The target is mouse laminin subunit gamma-3 (Lamc3): HIRSDFRHGAGGWQIRSMGVSKRPLQWSQSGLLLGLRGGEELSAPKKFLGDQRLSYGQPVILTLQVPPGGSPPPIQLRLEGAGLALSLRPSSLPSPQDTRQPRRVQLQFLLQETSEEAESPLPTFHFQRLLSNLTALSIWTSGQGPGHSGQVLLCEVQLTSAWPQRELAPPASWVET

Our starting antibody Fv, with every chain numbered sequentially: VH: EVQLVESGGGLVQPGGSLRLSCAASGFTVSRYYMNWVRQAPGKGLEWVSIISSGGSTYYASWAKGRFTISRDNSKNTLYLQMNSLRAEDTAVYYCAREGRSWYEAFDIWGQGTLVTVSS VL: AYDMTQSPSTLSASVGDRVTITCQASQSIGSWLAWYQQKPGKAPKLLIHKASSLESGVPSRFKGSGSGTEFTLTISSLQPDDFATYYCQQYYSYSPETYTFGGGTKVEIK

All the structures and binding changes here are computed predictions, and none has been measured in the lab.

We begin with light Y91L, in CDR-L3, where the tyrosine just grazes target P74. If this mutation is applied, binding is predicted to go down. The leucine variant has no reliable modelled pose, so we have no contacts to explain the loss. The starting design remains the parent, the one we build on.

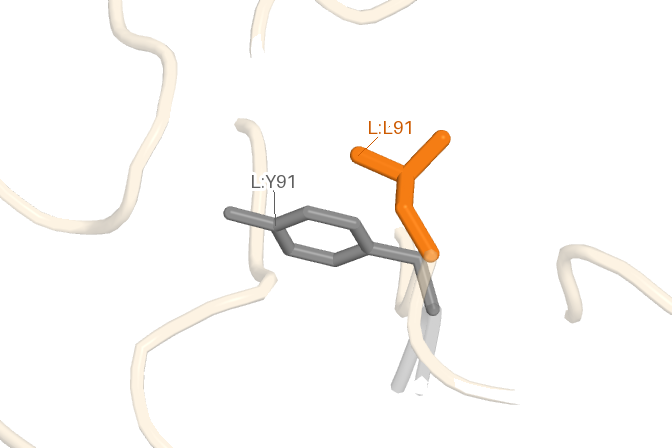
Light Y91L, old side chain in gray and new in orange, with no target residue (blue in these close-ups) near enough to draw. Throughout, dashed lines are the polar contacts of just the one model drawn; the text goes by what most predictions agree on, which may be fewer bonds.

Round two is light S95E, in the same loop, where the serine's backbone hydrogen-bonds to target S71. Predicted affinity after this mutation is improved. The glutamate forms a salt bridge with target R103, and that charge pairing, which serine cannot offer, is the likely reason. Nearby, light Y2 gains a hydrogen bond to target S71, while light Y94 loses touch with target P94. We carry light S95E forward.

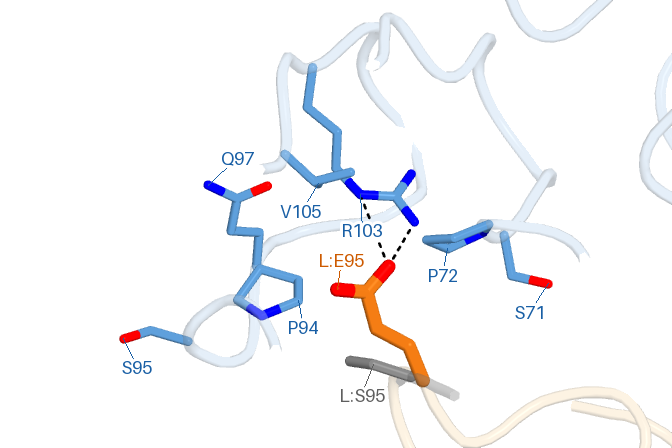
Light S95E, with target residues including S71, R103 and V105.

Round three combines light Y94F, E97V and T98D, all in CDR-L3. The tyrosine rests against target P72 and L93, and the other two have no lasting contact. Against the target, this variant is predicted to perform on par with the parent. The phenylalanine adds target P73, P74 and L107, the valine brushes L93, and the aspartate stays clear. Light Y2 and S93 lose their hydrogen bonds to target S71, so gains and losses may cancel. We keep the parent.

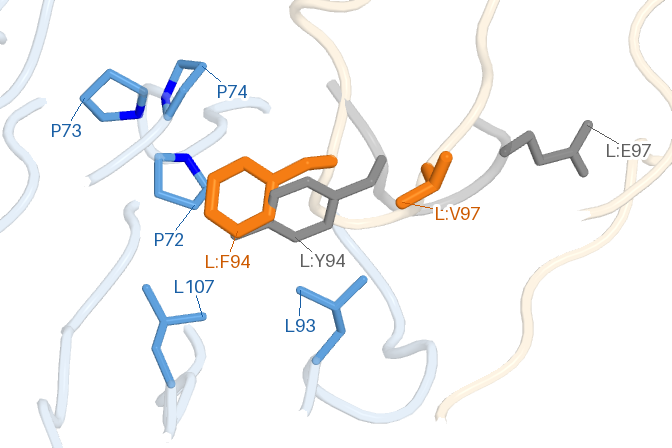
Light Y94F and E97V, with target P72, P73, P74, L93 and L107.

Round four takes us to heavy T28Q in CDR-H1 and heavy W102Q in CDR-H3. The threonine has no regular partner, while the tryptophan lies against target P74 and R89. In our computational screen, the pair is predicted to leave binding about unchanged. Heavy Q28 meets target E116, and heavy Q102 hydrogen-bonds to target Q76. Perhaps these polar contacts make up for the lost aromatic packing. Neither mutation is kept.

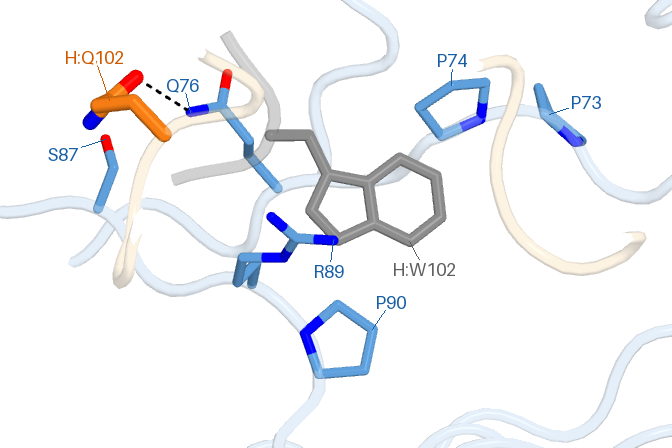
Heavy W102Q, with target residues including P74, Q76 and R89.

Round five pairs heavy E104D, at a CDR-H3 position that doesn't engage the target, with light Y94F, where the tyrosine sits on target P72 and L93. If we introduce both, what we expect to see is tighter binding. The aspartate stays out of contact, while the phenylalanine holds target P72 and L93 and adds P94 and L107. A ring without a hydroxyl plausibly suits this nonpolar patch, but neither mutation is tested alone, so we can't assign the credit. Both go into the parent.

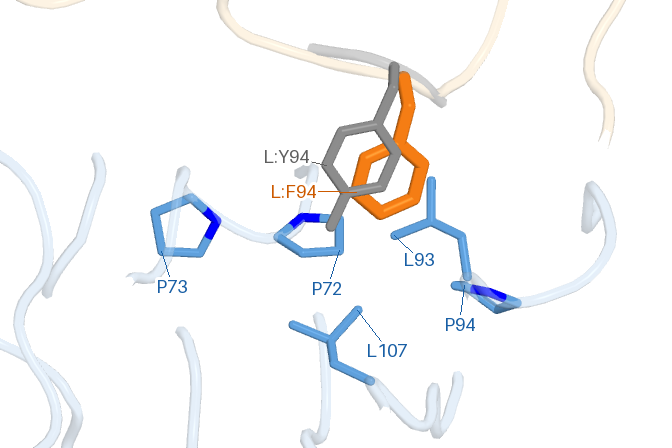
Light Y94F, with target P72, P73, L93, P94 and L107.

In round six we try heavy Y103F in CDR-H3, light K50R in CDR-L2 and light Y99H in CDR-L3. Of the old residues, only light Y99 reaches the target, skimming R89. If these mutations are applied, predicted binding goes down. Yet the phenylalanine settles against target P74, I75 and Q76, and the arginine hydrogen-bonds to target S142. The histidine has no partner, and light Y92 leaves target H148. These mixed changes don't explain the drop, and the parent stands.

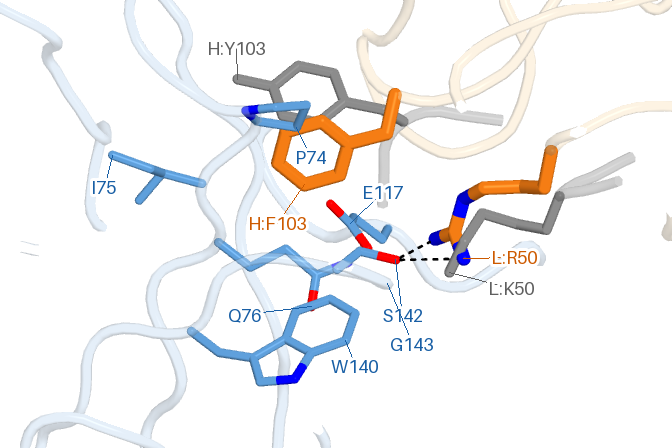
Heavy Y103F and light K50R, with target residues including P74, I75, Q76 and S142.

Round seven is light P96N, at a CDR-L3 proline in glancing contact with target T99. Modelled affinity afterward is essentially unchanged. The asparagine hydrogen-bonds to target S71, but packing is lost elsewhere, including that of heavy W102 on target P74, which may offset the new bond. We stay with proline.

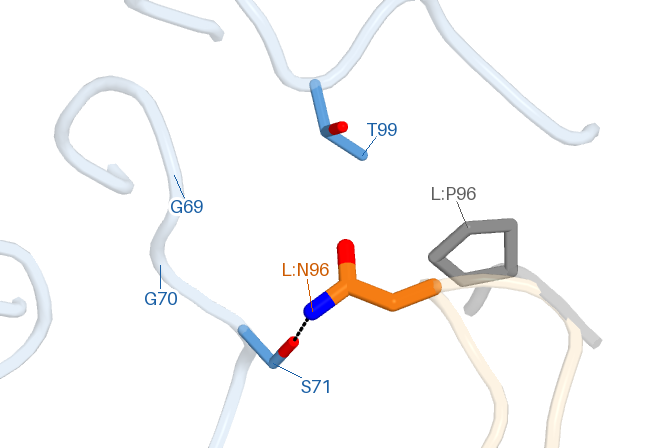
Light P96N, with target G69, G70, S71 and T99.

Round eight combines light P96N with light T100A, also in CDR-L3, and the reversion heavy D104E. Only the proline touches the target, lightly, at T99. This variant is computed to perform about as well as the parent. Now the asparagine packs against target T99 and hydrogen-bonds to it, while the other two positions remain unengaged. Its change of partner suggests that it has no strongly preferred site. We take none of these forward.

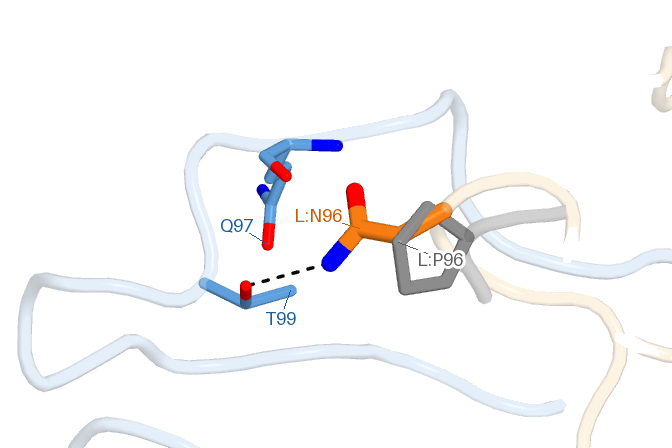
Light P96N, with target Q97 and T99.

Round nine is heavy I50F, in CDR-H2, where the isoleucine makes no persistent target contact. Our screen predicts that this mutation strengthens binding. The phenylalanine reaches target L93, so the larger ring probably fills out the hydrophobic packing around that leucine. Light E95 also gains contact with target T99, although heavy W102 leaves target P74 and light Y92 leaves target H148. Heavy I50F joins the parent.

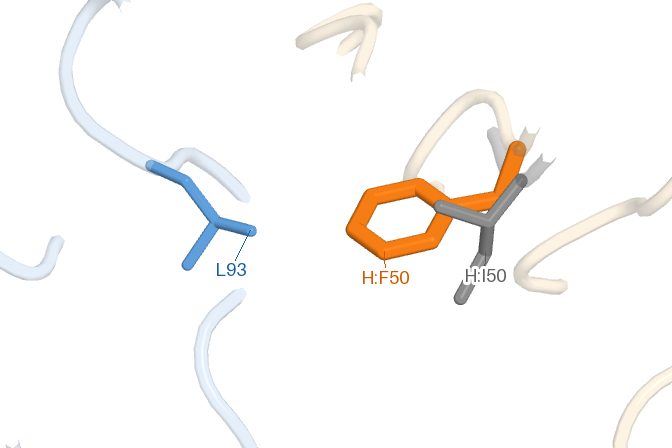
Heavy I50F, with target L93.

Round ten tests heavy Y103F alone, from a parent whose tyrosine has no consistent hold on the target. If we introduce it, what we expect to see is steady binding. The phenylalanine merely brushes target S142, so the hydroxyl seems to matter little here. The tyrosine stays.

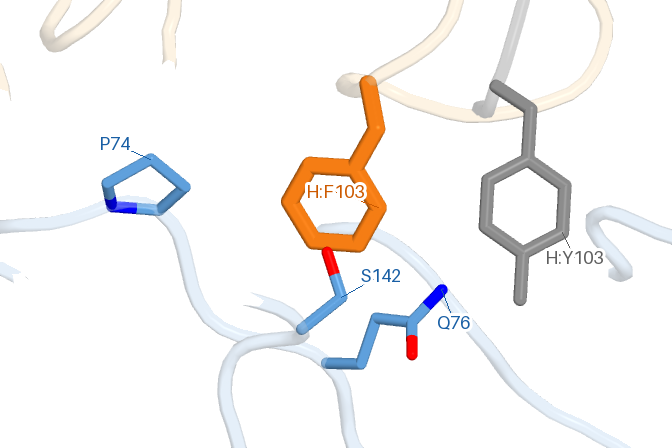
Heavy Y103F, with target P74, Q76 and S142.

Round eleven brings heavy T28K, heavy S101Q and light K50N. The threonine now hydrogen-bonds to target E116, the CDR-H3 serine bonds through its backbone to target E117, and the light-chain lysine grazes target S142. With these applied, binding is predicted to stay flat. Heavy Q101 packs against and hydrogen-bonds to target E119, but the other two positions lose their partners, and heavy W102 comes off target Q76 and W140. It looks like an even trade, and we keep the parent.

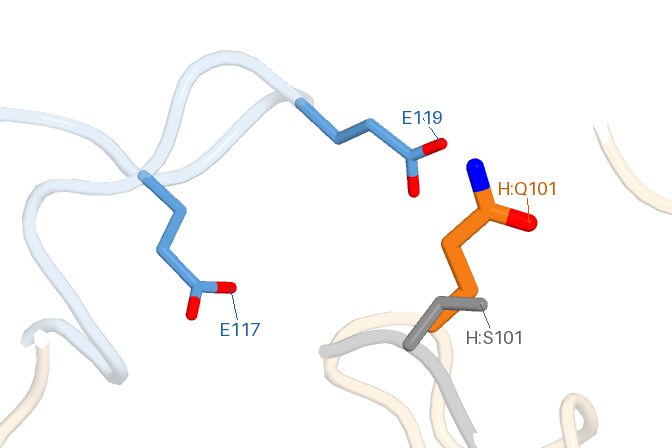
Heavy S101Q, with target E117 and E119.

Round twelve combines heavy Y103F, light T98D and light T100A, all at positions with no stable target contact. Predicted affinity after these mutations is sharply reduced. The phenylalanine lies against target P74, I75 and Q76, and the other two stay clear. Meanwhile, heavy W102 loses target Q76 and W140, and light Y2 loses target S71. Since heavy Y103F alone is neutral, suspicion falls on the light-chain mutations or on the combination. We discard the set.

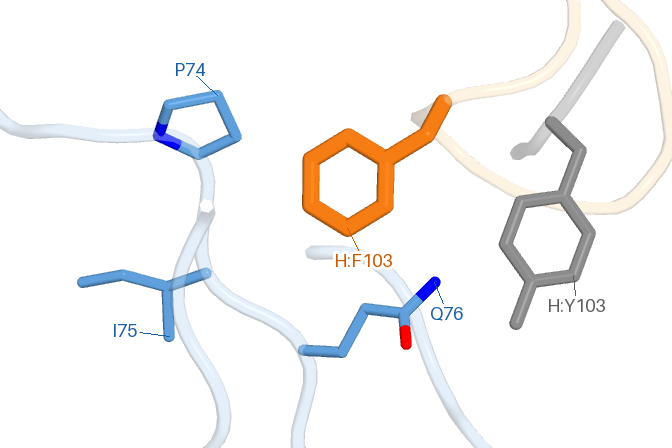
Heavy Y103F, with target P74, I75 and Q76.

Round thirteen takes light T98D by itself, again replacing a threonine with no regular target partner. Against the target, this variant is predicted to perform far worse than the parent. The aspartate finds no partner either, but the pose shifts, and heavy W102 and light Y2 lose the same contacts as in round twelve. The effect is presumably indirect, perhaps through the shape of CDR-L3. It also seems to depend on context, since round three tolerates it. The parent is unchanged.

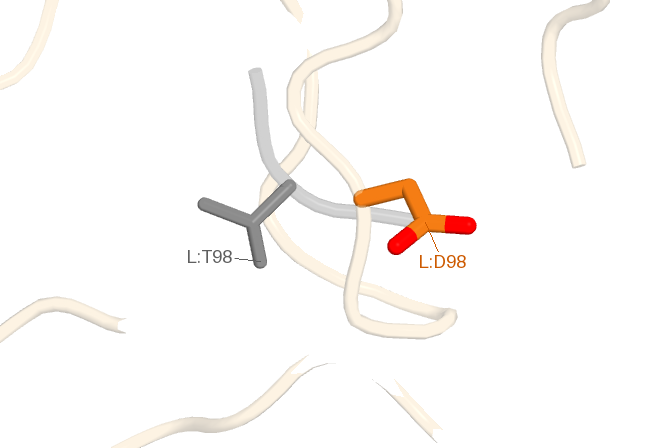
Light T98D, with no target residue close enough to draw.

Round fourteen groups heavy Y103F, light T98D and light Y99H. Among the old residues, the only target contact is a faint one between light Y99 and target R89. In our screen, this set is predicted to leave binding about where it is. The phenylalanine meets target P74, the aspartate and histidine stay out of contact, and heavy R31 gains hydrogen bonds to the backbone of target E116 and A118. Heavy W102 loses target W140, and light E95 loses target S71 and T99. The neighboring histidine may help accommodate the aspartate, but the contacts don't settle that. We keep the parent.

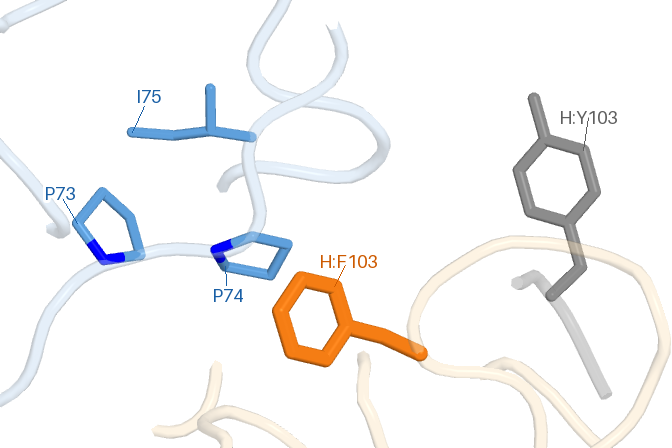
Heavy Y103F, with the old binder laid onto the new pose, beside target P73, P74 and I75.

So our best design comes from round nine, and carries heavy I50F and E104D with light Y94F and S95E. It is predicted to bind far better than the start, with moderate confidence in the modelled interface.

Here is its sequence: VH: EVQLVESGGGLVQPGGSLRLSCAASGFTVSRYYMNWVRQAPGKGLEWVSFISSGGSTYYASWAKGRFTISRDNSKNTLYLQMNSLRAEDTAVYYCAREGRSWYDAFDIWGQGTLVTVSS VL: AYDMTQSPSTLSASVGDRVTITCQASQSIGSWLAWYQQKPGKAPKLLIHKASSLESGVPSRFKGSGSGTEFTLTISSLQPDDFATYYCQQYYSFEPETYTFGGGTKVEIK

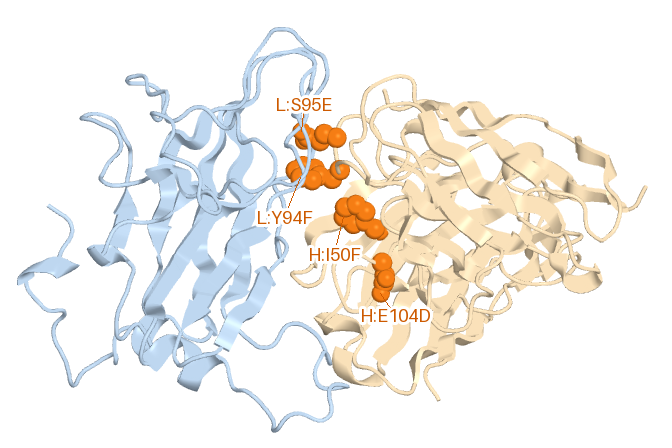
The final complex, target in pale blue and binder in pale orange, with side chains that differ from the start as orange spheres.

What does this target want from a binder? The predictions favor aromatic rings around target L93, supplied by heavy Y33, F50 and Y58 and light F94, with light W32 and Y92 covering target P74. They favor acidic side chains opposite the target's arginines: heavy E98 for target R89, and light E95 for target R103. Small residues at heavy S52, G54 and S56 hydrogen-bond to the backbone of target S91 and L93, and heavy W102 offers a broad face to target Q76 and W140.

The predictions argue against leucine at light 91 and, unless accompanying mutations compensate, against aspartate at light 98, although neither position has much contact with the target. They give little reason to chase extra hydrogen bonds at light 96 or heavy 101. The clearest predicted gains come from pairing a charge with target R103 and packing another ring against target L93.